# Side-chain swaps in a minibinder for a C2 domain-containing protein

The target is a C2 domain-containing protein from flowering plants (Mesangiospermae).

Target sequence: MENLLGLLRVRVCRGINLAVRDVRTSDPYVVILMGKQRLKTNVIKKNLNPEWNEDLTLYIDDPNLPIVLTVYDKDTFSQDDKMGDAEFDIKPLLEGVKMNLEGLPNGTILKKVQPSNQNCLAEESCIILNESKVVQDMYLRLRNVECGEVKLHLQWTDLSGSKSF

Starting binder: DEEMERMKRLFEERLRVVVKDDQGHDLALKLKRIFNHRARKLERALEEGASEELIELRRRELRKALEFIDIAYVEVMERRARQ

The predicted pose of the binder on its target:
Amino acid sequence: MENLLGLLRVRVCRGINLAVRDVRTSDPYVVILMGKQRLKTNVIKKNLNPEWNEDLTLYIDDPNLPIVLTVYDKDTFSQDDKMGDAEFDIKPLLEGVKMNLEGLPNGTILKKVQPSNQNCLAEESCIILNESKVVQDMYLRLRNVECGEVKLHLQWTDLSGSKSF
Amino acid sequence: DEEMERMKRLFEERLRVVVKDDQGHDLALKLKRIFNHRARKLERALEEGASEELIELRRRELRKALEFIDIAYVEVMERRARQ
């Protein structure tokens, strides 16, 4: 029996002040890795503040598996350079899903996650009820690079549909 | 059941597209197994004359699996449009 909890829609919104790797061009794209799942955005040419606005959907059967985001600089003739990486944790989002009681008004903040030395959050990230969906915005500070952030918008869709007996 | 048969046709239609996509392939296979399992549960509930509450629960579960393949399908189509 498949042990699927749900779908995590990761909207890779944009990169912010990405680090230069190619003196004349920077052609960034994002790869998200979780276990055996590897998803990537399209490449945006010549832009250190790219606006991808692209949905990458992960299936979630084990929320404890690390989710790693890496920004790459596409190179036509050599190996792509890394423009930084980050990890993000969806367990708080799933905890917010459990707190989503019927009748809560649109815009209710279900949970807040603070930046810390144990995560890549650049600022407070709220888990919010938006039109019957549990969502979360994240600004991730990229590691292993001198600068750069990536904005994500997460949306959870639960598989159960209703209780099983 | 007319709704169940409609859902089966829509699921198969979406599945054919998603299963061929490099990024959607694994999810498509998982959803195929889940959809088929839930469809069998609905069929059994109908055959056994289960309560209307249980039958509607099984329908909602099946609709959710159809929703998932549709999410994957839309993403594949959006990716192809950008190419």

All structures and binding effects here are computed, not measured, and may be mistaken.

1. When introduced into the starting binder, p.Glu67Arg is predicted to impair binding, so it is dropped. Glu67, in helix 3, grazes the target's Lys133 and Thr157, while arginine finds no lasting partner. A positive charge may be unwelcome so near Lys133.

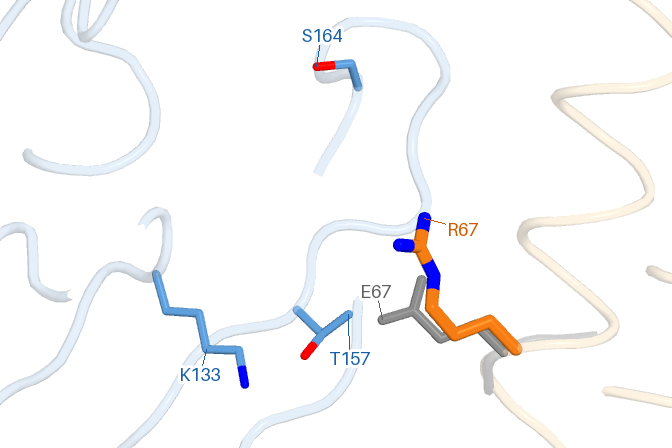
The p.Glu67Arg swap near target Lys133, Thr157 and Ser164, with the old side chain gray, the new one orange and target residues blue. In every panel, a dashed line is a polar contact in that particular model; the text goes by what most predictions agree on, which may be fewer bonds.

2. With p.Phe68Leu, the design is likely a better binder, and it becomes the running best. Phe68, in helix 3, spreads across the target's Leu4, Gly6, Leu7 and Thr157 through Leu159. Leucine keeps just Leu7 and Leu159, while binder Lys64 gains target Asp158 and binder Glu75 gains target Leu56. The smaller hydrophobic side chain may let the helix settle more comfortably.

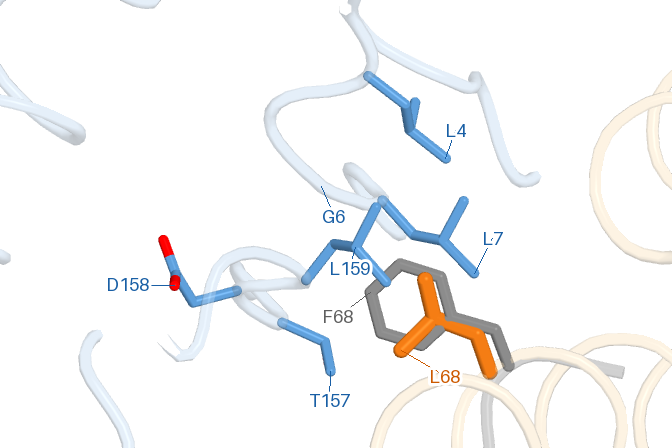
The p.Phe68Leu swap with target Leu4, Gly6, Leu7, Thr157, Asp158 and Leu159.

3. Upon p.Ile71Leu, p.Glu78Phe and p.Arg82Asp together, the complex is predicted to form far less readily, and the set is discarded. Along helix 3, position 71 loses the target's Leu7 and position 82 loses its salt bridge to target Glu54. Phe78 removes a like-charge pairing with target Asp55 but makes no stable contact. This design cannot separate their effects.

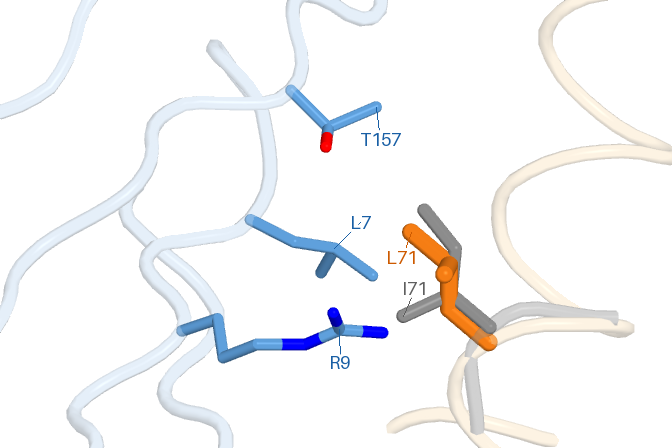
The p.Ile71Leu swap with target Leu7, Arg9 and Thr157.

4. There is reason to expect that p.Asp70Glu makes binding neither stronger nor weaker, so Asp70 stays. Neither acid holds a contact with the target from this spot in helix 3, so the extra length probably matters little.

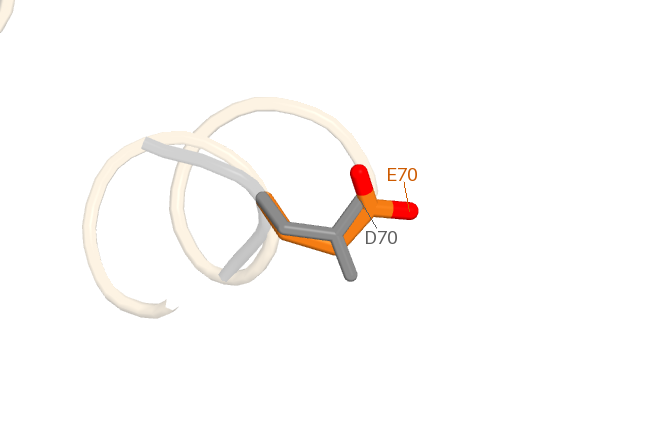
The p.Asp70Glu swap, with no target residue close enough to draw.

5. Introduced alone, p.Ile71Leu impairs predicted binding and is not kept. Ile71 rests against the target's Leu7 and Thr157, while leucine reaches only Thr157. The two are equal in size, so isoleucine's branch near the backbone seems to fit better here. The loss is smaller than in design 3, suggesting that the other swaps there added to the cost.

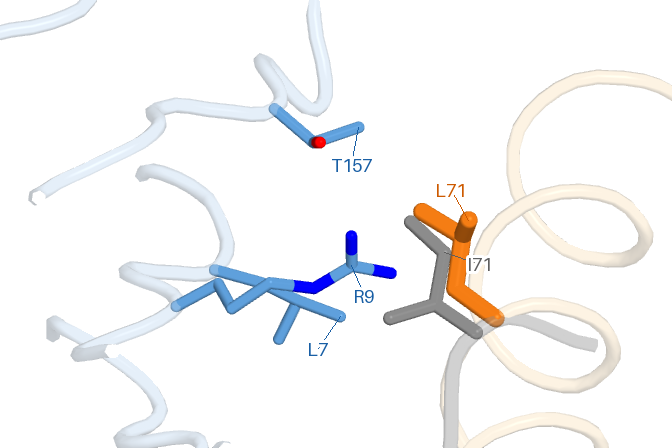
The p.Ile71Leu swap beside target Leu7, Arg9 and Thr157.

6. Carrying p.Glu75Arg, p.Glu78Phe and p.Arg82Ala, the design is likely a far poorer binder than the running best, and it is set aside. Glu75 had hydrogen-bonded to the target's Thr57, including its backbone, and Arg82 had paired with target Glu54. Removing these polar links may undo the hold of helix 3, but the new complex is too uncertain to read contacts from.

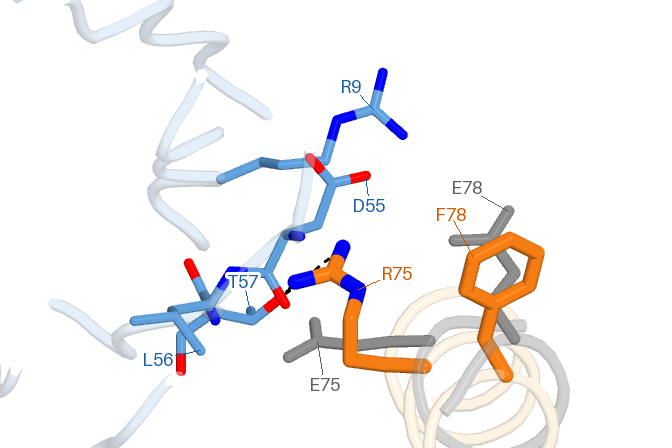
The p.Glu75Arg and p.Glu78Phe swaps with target Arg9, Asp55, Leu56 and Thr57.

7. Upon p.Ala65Val, the modelled complex forms more readily, giving a new running best. Both side chains only brush the target's Leu159 from helix 3, although binder Arg33 now lies against target Glu2. The contacts do not clearly explain the gain.

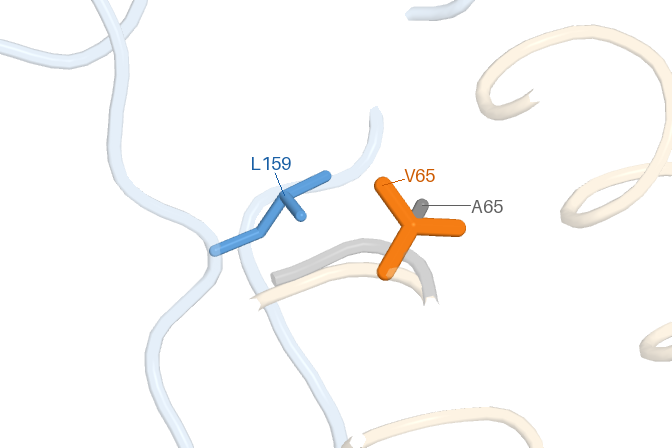
The p.Ala65Val swap with target Leu159.

8. We can expect p.Met4Leu to leave binding about as strong as before, and it is not adopted here. It exchanges one hydrophobic residue for another in helix 1, where neither engages the target.

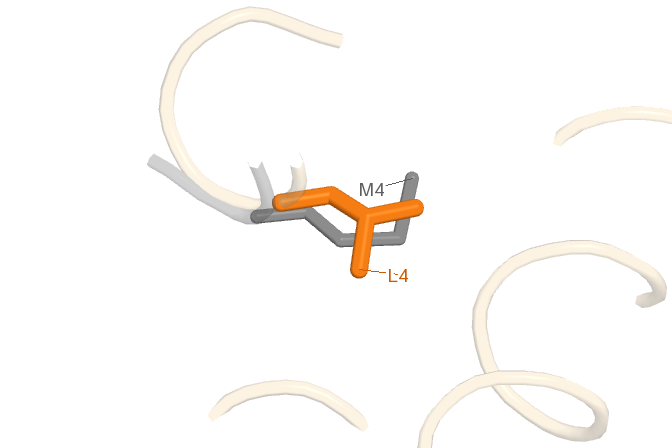
The p.Met4Leu swap, with no target residue within drawing range.

9. When introduced together, p.Met4Leu, p.Glu12Gln and p.Gly24Tyr improve predicted binding, and all three join the running best. The helix 1 positions, 4 and 12, stay clear of the target. In the loop, Gly24 offered no contact, whereas tyrosine lies against the target's Leu39 and Thr57 and hydrogen-bonds to the Thr57 backbone. Binder Leu27 and Glu75 give up some packing. Tyr24 is the plausible source of the gain, though it is not isolated here.

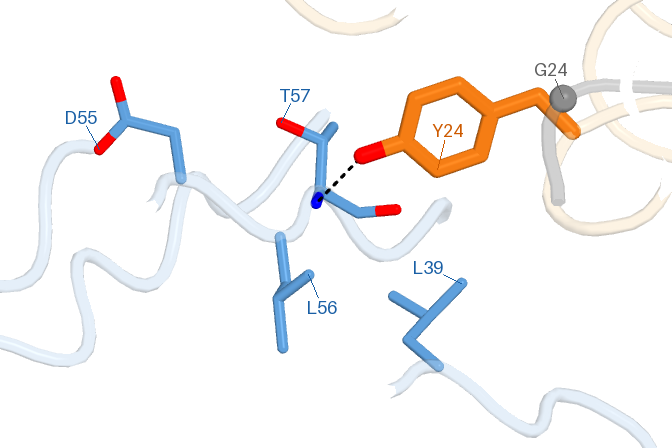
The p.Gly24Tyr swap with target Leu39, Asp55, Leu56 and Thr57.

10. With p.Leu27Met, p.Arg59Lys and p.Lys64Arg, predicted binding is on par with the running best, which stands. In helix 2, Met27 keeps the target's Tyr59 and adds Leu7 and Thr57. In helix 3, binder position 59 remains out of contact, while Arg64 hydrogen-bonds to the backbone of target Asp158 but approaches the positive target Lys133. Gains and costs may cancel.

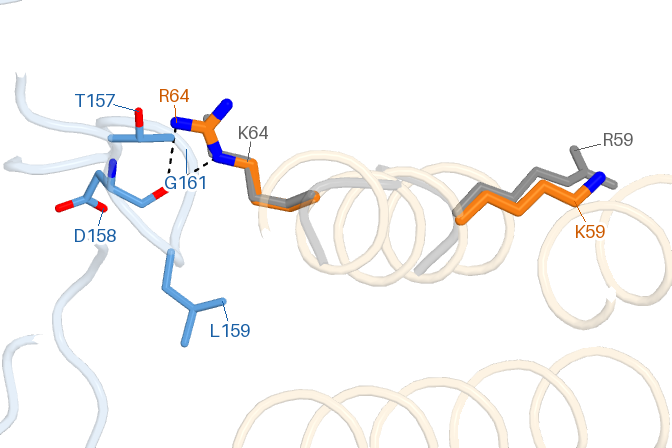
The p.Lys64Arg and p.Arg59Lys swaps with target Thr157, Asp158, Leu159 and Gly161.

11. Upon p.Gln23Leu, p.Arg33His and p.Glu75Met, the complex is expected to form much less readily, and none is kept. Leu23 loses the loop's hydrogen bond to the backbone of target Lys40, and His33 loses a helix 2 salt bridge to target Glu2. Met75 touches target Thr57 without glutamate's hydrogen bonds, and binder Tyr24 loses its packing too. Stripping these polar links at once probably loosens the interface.

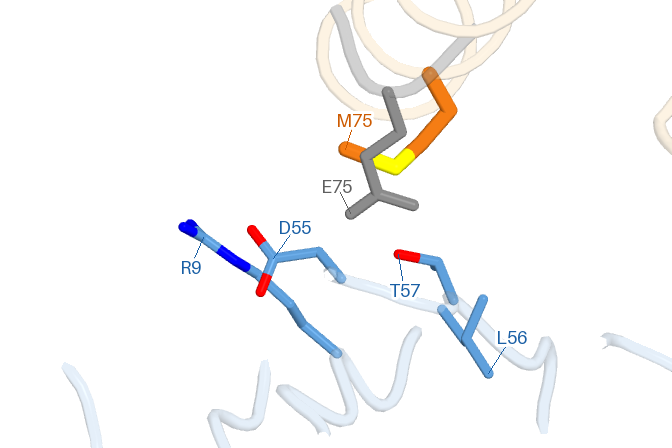
The p.Glu75Met swap with target Arg9, Asp55, Leu56 and Thr57.

12. There is reason to expect that p.Arg33His alone leaves binding much the same, so Arg33 remains. Histidine gives up the salt bridge to the target's Glu2 and merely skims its Met1. The bridge looks dispensable, perhaps because binder Lys30 also pairs with Glu2 in the running best.

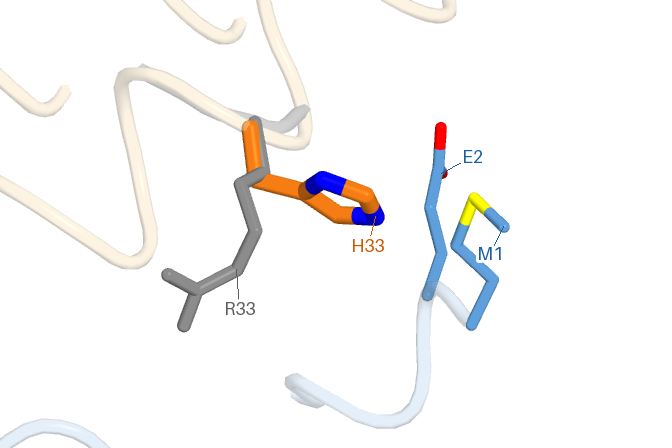
The p.Arg33His swap with target Met1 and Glu2.

13. When introduced into this binder, p.Leu27Lys severely impairs predicted binding and is discarded. Leu27 sits against the target's Tyr59, but with lysine the binder has no reliable placement. Since methionine was tolerated in design 10, the likely problem is a charge in a hydrophobic contact.

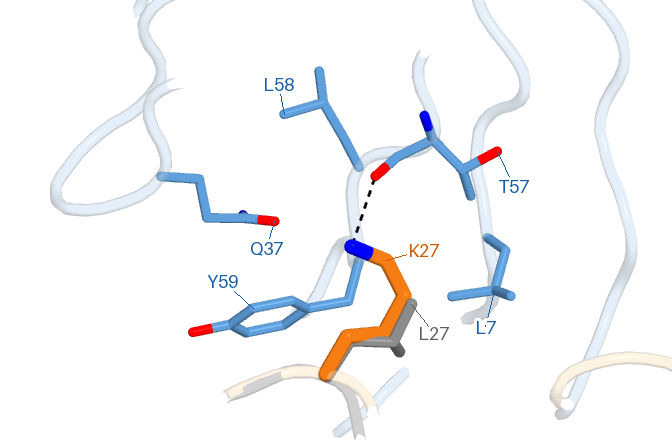
The p.Leu27Lys swap with target Leu7, Gln37, Thr57, Leu58 and Tyr59.

14. With p.Gln23Met, the design likely binds about as well as the running best, so Gln23 stays. Methionine trades the hydrogen bond to the backbone of target Lys40 for packing against that residue, and keeps target Leu39. With design 12, this casts suspicion on p.Glu75Met in design 11, although neither that swap nor p.Gln23Leu is tested alone.

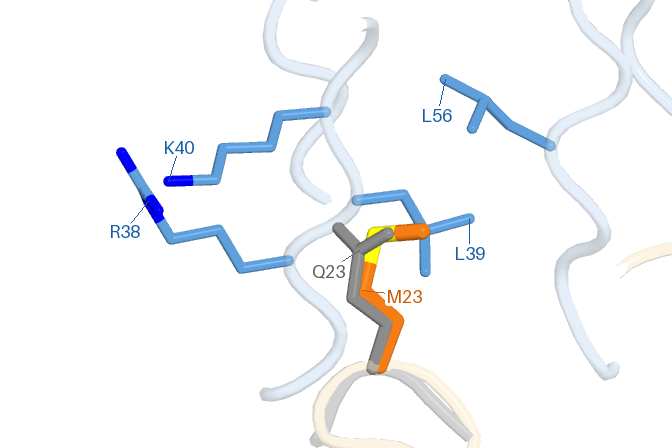
The p.Gln23Met swap with target Arg38, Leu39, Lys40 and Leu56.

15. Upon p.Tyr24Leu, the complex is predicted to form less readily, and tyrosine is retained. Leucine loses the target's Leu39 and the backbone hydrogen bond to Thr57, which it only grazes. Hydrophobicity alone seems insufficient without tyrosine's reach and hydroxyl group.

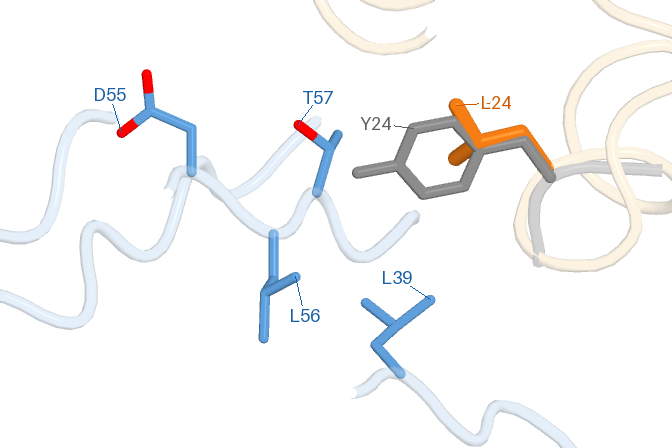
The p.Tyr24Leu swap with target Leu39, Asp55, Leu56 and Thr57.

16. We can expect p.Arg82Lys to make binding neither stronger nor weaker, so Arg82 stays. Lysine drops the salt bridge to the target's Glu54, making only light contact with it and with Asn42, Trp52 and Asn53. That bridge appears optional, at least while the positive charge remains.

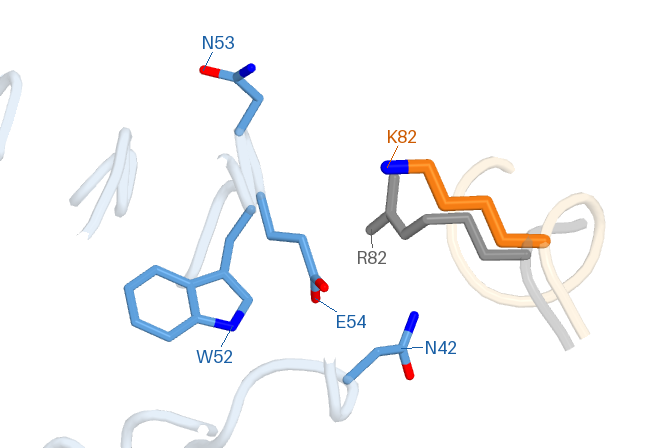
The p.Arg82Lys swap with target Asn42, Trp52, Asn53 and Glu54.

The overall best is design 9, which carries p.Met4Leu, p.Glu12Gln, p.Gly24Tyr, p.Ala65Val and p.Phe68Leu. It is predicted to bind far better than the start, with a confidently modelled interface.

Final binder: DEELERMKRLFQERLRVVVKDDQYHDLALKLKRIFNHRARKLERALEEGASEELIELRRRELRKVLELIDIAYVEVMERRARQ

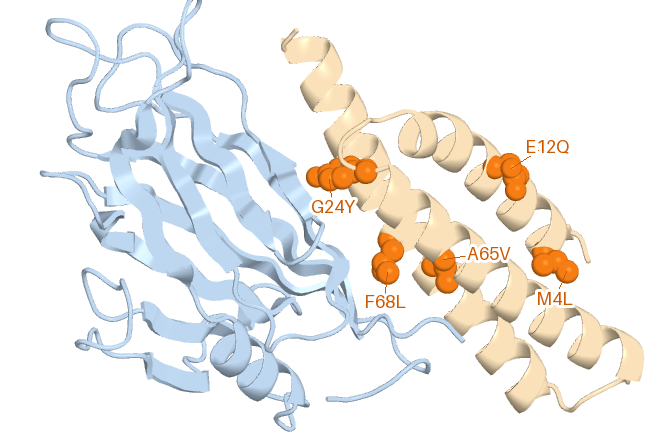
The whole final complex, with the target pale blue, the binder pale orange and side chains that differ from the start as orange spheres.

For this target, the predictions favor well-fitted hydrophobic side chains at the center of the interface: leucine over phenylalanine at binder position 68, against target Leu7, Thr157 and Leu159, with isoleucine at 71 and valine at 65. Binder position 27, facing target Tyr59, suits leucine and apparently methionine.

They also favor hydrogen bonds to target Thr57, from binder Tyr24 and probably Glu75, though Glu75 was only ever changed alongside other residues. Binder Lys30 bridges to target Glu2 and Asp61 but is untested, while positions 23, 33 and 82 each accept a substitute. The binder choices to avoid are lysine at 27, arginine at 67, leucine at 24 or 71, and removing several polar contacts at once.